# Mutating an antibody Fv against *Ligilactobacillus equi* NAD(+) diphosphatase

This site on NAD(+) diphosphatase posed a problem of mixed chemistry: clustered glutamates, a basic loop and aromatic side chains all had to be accommodated by one antibody Fv. All structures and binding effects were computed, not measured.

Target: MRIEKVISMIVVNQQTDEILLIQQYGRKKNILVAGYLYQGENLKTAVKRELAEETGLTPTAIHFNRSKFYQPSNTLMCNFTVVVDGLEDFKVNNEVDRYAWFSRSKAQEAIWPGSLAEEFLLAYLNEKN

Starting Fv: VH: EVQLQQSGPELVQPGASVKISCKTSGYKIFELTEHWVKQSHGKSLEWIGGIVDGSSSFSYKQSFKDKATLTVDKSSSTAYMELNSLTSEDSAVYYCATLNLGYWGQGTLVTVSA VL: DILLTQSPAILSVSPGERVSFSCRASQSIKDALHWFQQRINGSPRLLIEYAEDSLSGIPSRFSGSGSGTDFTLTINSVESEDIADYYCQQSYSTPFTFGSGTKLEIK

Structure prediction before any mutation:
Amino acid sequence: MRIEKVISMIVVNQQTDEILLIQQYGRKKNILVAGYLYQGENLKTAVKRELAEETGLTPTAIHFNRSKFYQPSNTLMCNFTVVVDGLEDFKVNNEVDRYAWFSRSKAQEAIWPGSLAEEFLLAYLNEKN
Amino acid sequence: EVQLQQSGPELVQPGASVKISCKTSGYKIFELTEHWVKQSHGKSLEWIGGIVDGSSSFSYKQSFKDKATLTVDKSSSTAYMELNSLTSEDSAVYYCATLNLGYWGQGTLVTVSA
Amino acid sequence: DILLTQSPAILSVSPGERVSFSCRASQSIKDALHWFQQRINGSPRLLIEYAEDSLSGIPSRFSGSGSGTDFTLTINSVESEDIADYYCQQSYSTPFTFGSGTKLEIK
Repeated sequence: MRIEKVISMIVVNQQTDEILLIQQYGRKKNILVAGYLYQGENLKTAVKRELAEETGLTPTAIHFNRSKFYQPSNTLMCNFTVVVDGLEDFKVNNEVDRYAWFSRSKAQEAIWPGSLAEEFLLAYLNEKN
Repeated sequence: EVQLQQSGPELVQPGASVKISCKTSGYKIFELTEHWVKQSHGKSLEWIGGIVDGSSSFSYKQSFKDKATLTVDKSSSTAYMELNSLTSEDSAVYYCATLNLGYWGQGTLVTVSA
Repeated sequence: DILLTQSPAILSVSPGERVSFSCRASQSIKDALHWFQQRINGSPRLLIEYAEDSLSGIPSRFSGSGSGTDFTLTINSVESEDIADYYCQQSYSTPFTFGSGTKLEIK
């Protein structure tokens, strides 16, 4: 059985302590920045690459939070806290329709209910409060 | 550019089984978001099953639990629905949908001969 | 199971008229109500999710409103391309259910 590997990230604005959420595929529901780990790629390299591809941002710090095995697609999902300085210009790719920064409480309200993204966000918020 | 391509129409005898495929493209999928819907001629849409938010497995409408089997082959980006023990009441158009009913396939007509 | 009752079964209007589609849920579903369009020989197309949120590319003449048990889809000024069946669907609890639909006709 092949195991797919995915990274996802709680992107935190160093200046404002806000969390980045994005919208994709014509939907107005908010999710986290995420992407596949490439063969032979180290996890922090994948985080840097995916953040740059989807947002044009560069991390100042990367911290592992937790992982989850998502059995229906045989996928190991690894979640990180990713700090950005908040001073860089956003350069979204074709896959990101919209983005916004949310306070911690507003992010909890805005995240797509019932999603894996919500699970990671709530775990992050509960541990960092 | 999200696209779903379903397998072609099926004409089958009562008691047979059929397996419908749904090939997806144009998005990155990390969790399963596939659903299947039945539409009988001249009738409303009926949800068969799918992955609902927060679930780690397929959920089914009770009336389809012994009728339909939903699977996904992630390596080929293809979802499948197998319908067993077909009767004339199973004659319908069957749709796959992804991104939580956001995008739909073209439908697959299943006709169970009398 | 949550029953969605759509009324009327058929709406017959002239081009340019404002038209409203009603969907009533048998219990509160908060905002977990979605609207679909299905043209003849076509697949369902999601128009509005979570009562009021239009998908990208949906014409601005379509809008949704409501919460709890009573929901409305509105077309501000009907165009001939809007001839279709319209369905509401709830995602509040499994099994997900659809209304029986409202057919929009042009006089």

Numbering ran sequentially along each chain. Each design was made from, and compared with, the reference, meaning the best design so far.

## Design 1: heavy-chain p.Phe30Ile, p.Ile51Leu, p.Ser57Glu and p.Leu99Glu

Phe30 lay against target Val6 and Ala34–Tyr36, and Leu99 against target Tyr25. Ile51 and Ser57 grazed target Tyr70 and Pro72, respectively. Following these mutations, the predicted complex was less stable. No reliable pose emerged; lost nonpolar packing was one possible cause.

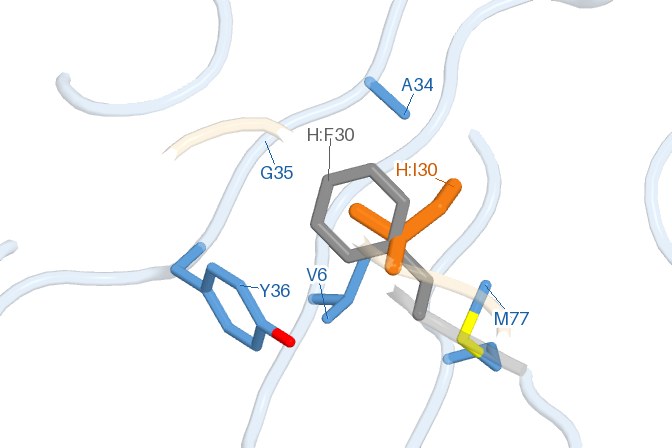
Heavy-chain p.Phe30Ile near target Val6 and Tyr36, with the old side chain gray, the new one orange and target residues blue. Throughout, dashed lines are the polar contacts of just the one model drawn; the discussion ignores those that don't recur across predictions.

## Design 2: heavy-chain p.Asn100Phe; light-chain p.Asp53Trp, p.Leu55Thr and p.Ser56His

Heavy-chain Asn100 touched target Trp112. Light-chain Asp53, Leu55 and Ser56 followed the target's basic loop, at Lys28 (marginally), Arg27 and Gly26. This binder was predicted to stick worse than the reference. Its placement was uncertain, and three added aromatic side chains may have crowded the interface.

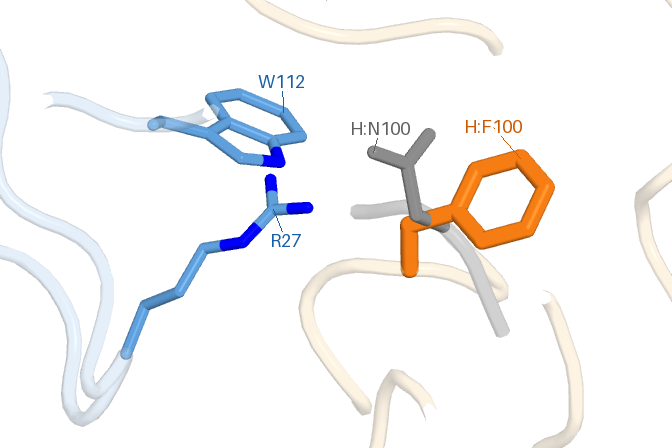
Heavy-chain p.Asn100Phe near target Arg27 and Trp112.

## Design 3: heavy-chain p.Lys28Arg, p.Leu32Lys, p.Ser55Ala and p.Leu99Val

Lys28, in CDR-H1, formed salt bridges with target Glu50, Glu54 and Glu95. Leu32 touched target Pro72 and Ser73, Ser55 brushed target Tyr70, and Leu99 met target Tyr25. The computed effect was unfavorable for binding. No dependable pose explained why, so retaining the positive charge at 28 was not enough in this combination.

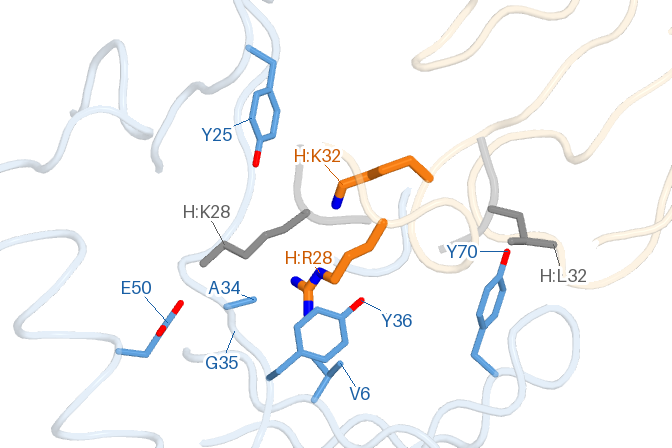
Heavy-chain p.Lys28Arg and p.Leu32Lys laid onto the earlier pose, near target Glu50 and Tyr70.

## Design 4: heavy-chain p.Tyr27Pro

Tyr27 rested against target Tyr25. In this variant, the binder's predicted hold was weaker, and its position was unresolved. Proline probably sacrificed aromatic packing and may have distorted CDR-H1.

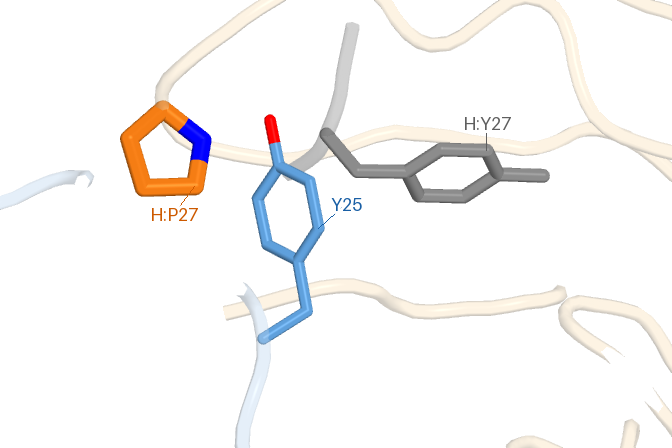
Heavy-chain p.Tyr27Pro laid onto the earlier pose, beside target Tyr25.

## Design 5: heavy-chain p.Asp53Leu; light-chain p.Glu49Asp

Heavy-chain Asp53, in CDR-H2, touched target Gly114. Light-chain Glu49, a framework residue, paired with target Arg27 and hydrogen-bonded to the target Lys28 backbone. Following both mutations, the modelled complex was more stable, and this design became the reference. Leu53 reached target Trp112, Gly114 and Ser115, while Asp49 kept only the salt bridge. Nonpolar coverage of the tryptophan plausibly helped, although the mutations were not separated.

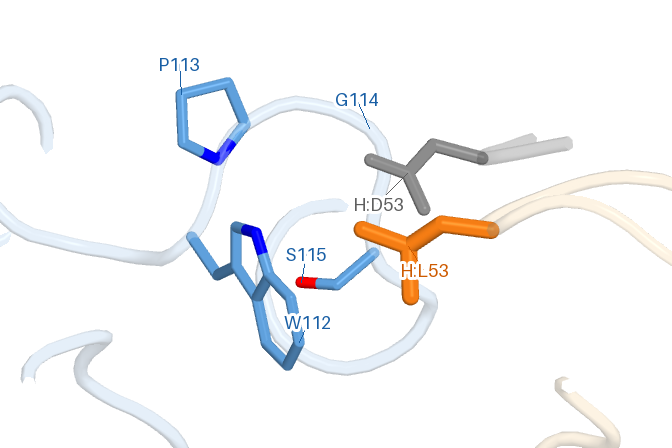
Heavy-chain p.Asp53Leu beside target Trp112, Gly114 and Ser115.

## Design 6: heavy-chain p.Leu53Ala

Leu53 spanned target Trp112, Gly114 and Ser115. The alanine-bearing binder was expected to stick worse than the reference. Ala53 reached only Gly114, suggesting that leucine's longer side chain supplied useful packing.

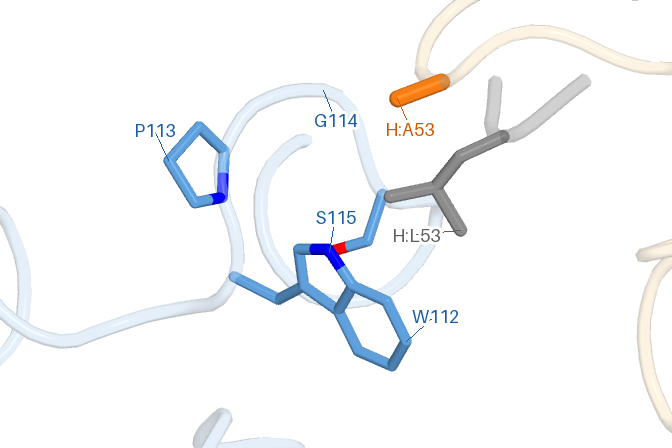
Heavy-chain p.Leu53Ala beside target Trp112, Gly114 and Ser115.

## Design 7: heavy-chain p.Lys28Leu; light-chain p.Leu55Trp

Heavy-chain Lys28 engaged the target's glutamate cluster, and light-chain Leu55 lay against target Arg27. The predicted effect was strongly unfavorable for binding, with no credible pose. Leucine could not compensate the acidic charges, though tryptophan's bulk may also have contributed.

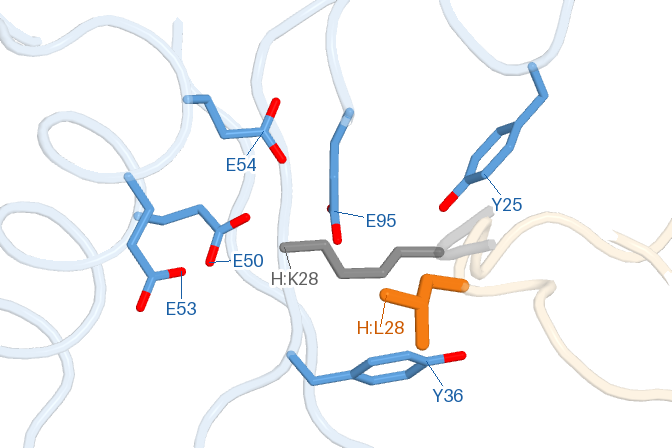
Heavy-chain p.Lys28Leu near target Glu50, Glu54 and Glu95.

## Design 8: heavy-chain p.Tyr27Thr and p.Asn100Thr

Tyr27 contacted target Tyr25, while Asn100, in CDR-H3, now only skimmed target Arg27 and Trp112. In this variant, the computed hold was much weaker. The Fv could not be placed reliably. As with proline, losing the ring at 27 was a plausible cause, but Thr100 could not be excluded.

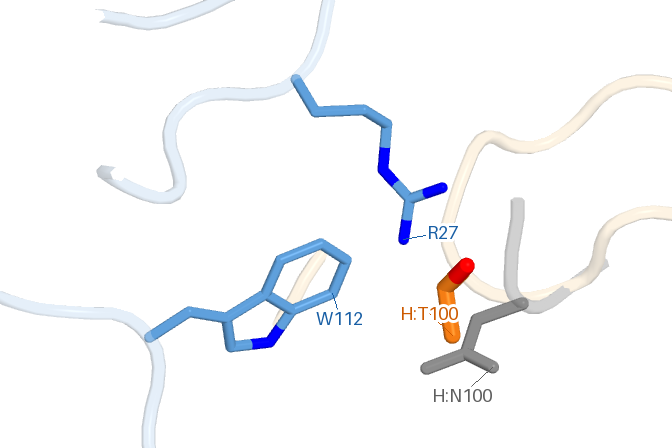
Heavy-chain p.Asn100Thr laid onto the earlier pose, near target Arg27 and Trp112.

## Design 9: heavy-chain p.Asn100Phe; light-chain p.Tyr50Trp

Heavy-chain Asn100 lightly touched target Arg27 and Trp112. Light-chain Tyr50 lay against target Lys29 and Trp112, hydrogen-bonding to the latter. Following these mutations, the predicted complex was far less stable, and its geometry was uncertain. Two enlarged side chains may have competed for space around Trp112, with the tyrosine hydroxyl also gone.

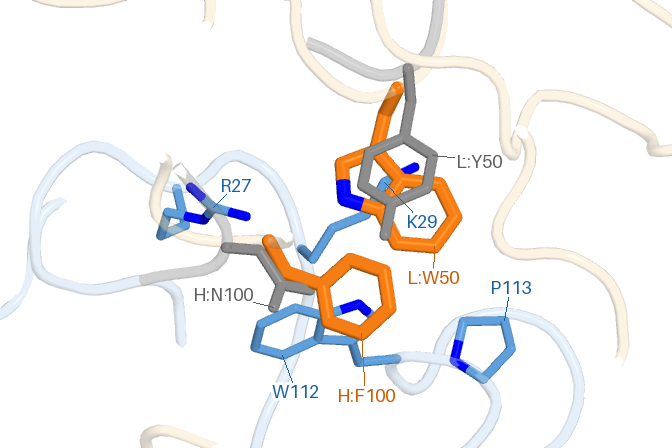
Light-chain p.Tyr50Trp and heavy-chain p.Asn100Phe near target Lys29 and Trp112.

## Design 10: heavy-chain p.Phe30Arg and p.Leu53Pro

Phe30 touched target Val6 and Ala34, and Leu53 covered the target's Trp112 loop. This binder was predicted to stick far worse than the reference, and no trustworthy pose was found. Proline may have lost leucine's packing and strained CDR-H2; arginine's own effect could not be read from the pair.

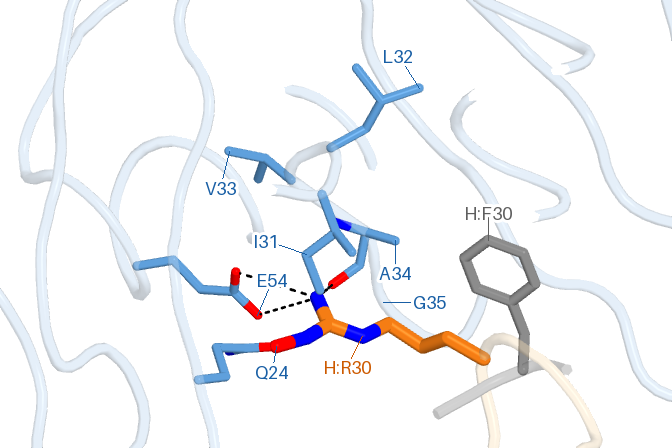
Heavy-chain p.Phe30Arg near target Gln24, Ala34 and Glu54.

## Design 11: heavy-chain p.Lys28Asn, p.Glu31Thr, p.Leu99Gln and p.Asn100Met

Lys28 bridged the target glutamates, and Glu31 touched target Tyr70 and hydrogen-bonded to the target Leu116 backbone. Leu99 met target Tyr25, and Asn100 grazed target Arg27 and Trp112. The modelled effect was strongly unfavorable for binding. No pose was convincing; neutralizing position 28 was one likely contributor among the four changes.

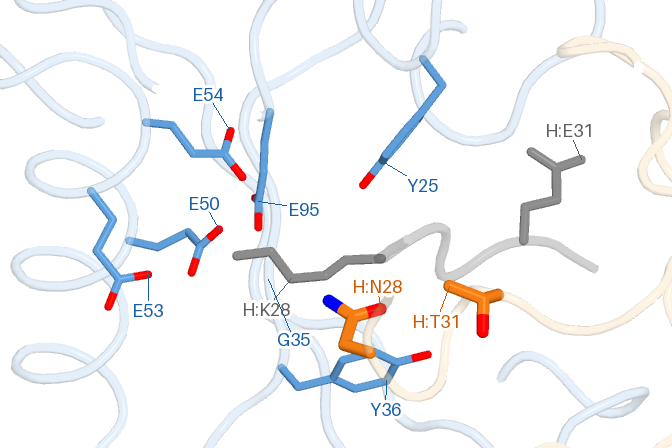
Heavy-chain p.Lys28Asn and p.Glu31Thr laid onto the earlier pose, near target Tyr36, Glu50 and Glu54.

## Design 12: light-chain p.Leu55Met

Leu55, in CDR-L2, leaned on target Arg27. In this variant, the predicted hold was stronger, and the mutation was carried forward. Met55 touched both Gly26 and Arg27 of the target. Its flexible, unbranched side chain probably followed the loop more closely.

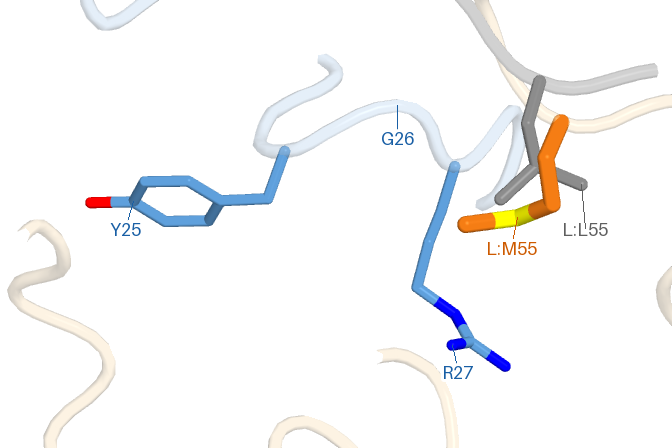
Light-chain p.Leu55Met beside target Gly26 and Arg27.

## Design 13: heavy-chain p.Phe30Arg, p.Leu32Pro and p.Gly102Leu; light-chain p.Asp49Glu

Heavy-chain Phe30 lay against target Val6 and Ala34–Tyr36, and Leu32 against target Tyr70, Pro72 and Ser73. Heavy-chain Gly102 grazed target Arg27, with which light-chain Asp49 formed a salt bridge. Following these mutations, the computed complex was far more stable, and all four entered the reference.

Arg30 formed salt bridges with target Glu54 and Glu95 and hydrogen bonds with target Gln24 and the Ala34 backbone. Pro32 kept only the Tyr70 contact, Leu102 packed against target Tyr25 and Arg27, and the restored Glu49 added packing to its salt bridge. Heavy-chain Lys28 gained a hydrogen bond to the target Ala34 backbone, while heavy-chain Tyr103 lost target Tyr25.

A second cation at the acidic cluster and added loop packing plausibly helped, but no mutation was isolated. Arginine's presence here suggested that Pro53, or the different background, explained design 10.

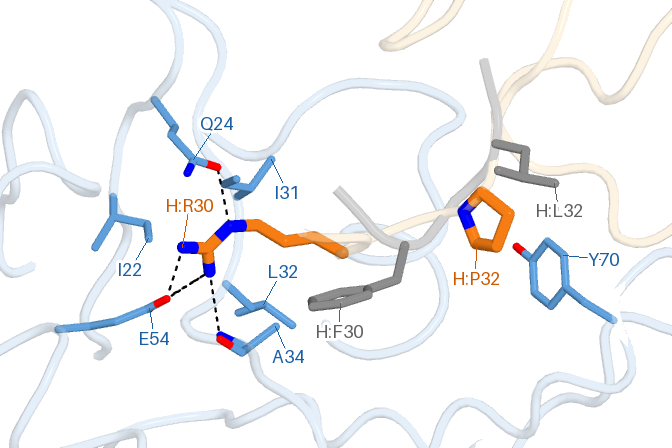
Heavy-chain p.Phe30Arg and p.Leu32Pro near target Gln24, Glu54 and Tyr70.

## Design 14: light-chain p.Asp31Gln

Asp31, in CDR-L1, made marginal contact with target Lys29. This binder was expected to stick about as well as the reference, which was retained. Gln31 made no persistent contact, suggesting a peripheral position. Heavy-chain Arg30 also lost its salt bridge to target Glu95, without evident cost.

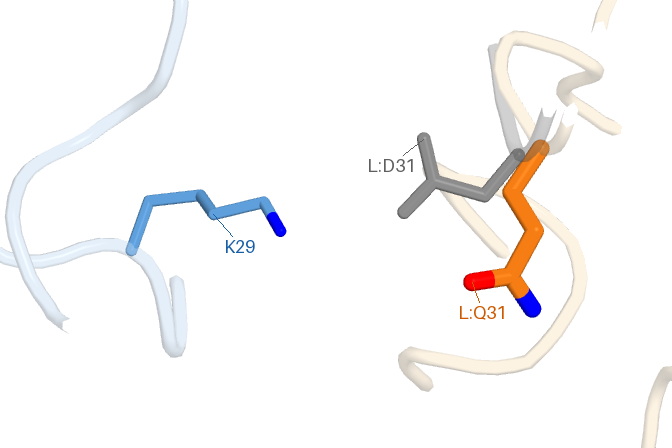
Light-chain p.Asp31Gln near target Lys29.

## Design 15: heavy-chain p.Glu31Trp

Glu31 lay against target Ser115 and Leu116 and hydrogen-bonded to the Leu116 backbone. The predicted effect was strongly unfavorable for binding. Trp31 found no steady partner, and heavy-chain Lys28, Ile29 and Gly54 lost hydrogen bonds to target Ala34, Tyr36 and Lys68, respectively. Heavy-chain Lys74 gained contact with target Ser73. The bulky ring probably shifted the binder while removing a polar anchor.

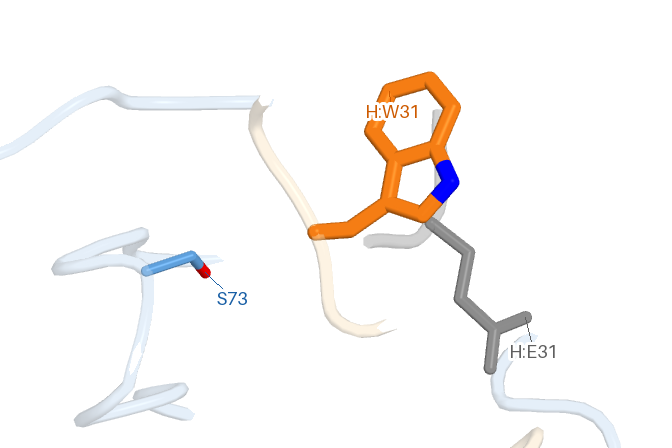
Heavy-chain p.Glu31Trp with target Ser73, the old binder laid onto the new pose.

## Resulting Fv and site preferences

Design 13 was best overall, with a confidently modelled interface and far better predicted binding than the start. It carried heavy-chain p.Phe30Arg, p.Leu32Pro, p.Asp53Leu and p.Gly102Leu, and light-chain p.Leu55Met.

Final Fv: VH: EVQLQQSGPELVQPGASVKISCKTSGYKIREPTEHWVKQSHGKSLEWIGGIVLGSSSFSYKQSFKDKATLTVDKSSSTAYMELNSLTSEDSAVYYCATLNLLYWGQGTLVTVSA VL: DILLTQSPAILSVSPGERVSFSCRASQSIKDALHWFQQRINGSPRLLIEYAEDSMSGIPSRFSGSGSGTDFTLTINSVESEDIADYYCQQSYSTPFTFGSGTKLEIK

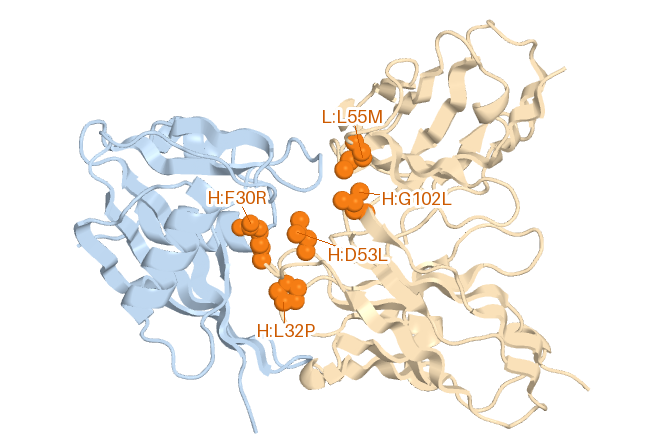
The final complex, with the target pale blue, the binder pale orange and side chains differing from the start as orange spheres.

The predictions favored a CDR-H1 that presented cations, heavy-chain Lys28 and Arg30, to the target's glutamate cluster, flanked by aromatic Tyr27 against target Tyr25 and polar Glu31 at the target Leu116 backbone. They favored an extended aliphatic side chain at heavy-chain 53 over target Trp112, with light-chain Tyr50 and a compact heavy-chain Asn100 also meeting that ring. Along the target's Tyr25–Arg27 stretch, they favored heavy-chain Leu99 and Leu102, flexible light-chain Met55 and an acid at light-chain 49.

Single mutations argued against proline at heavy-chain 27, tryptophan at 31 and alanine at 53. Neutralizing heavy-chain Lys28 and adding bulk around target Trp112 also appeared disfavored, although that evidence came only from combined mutations.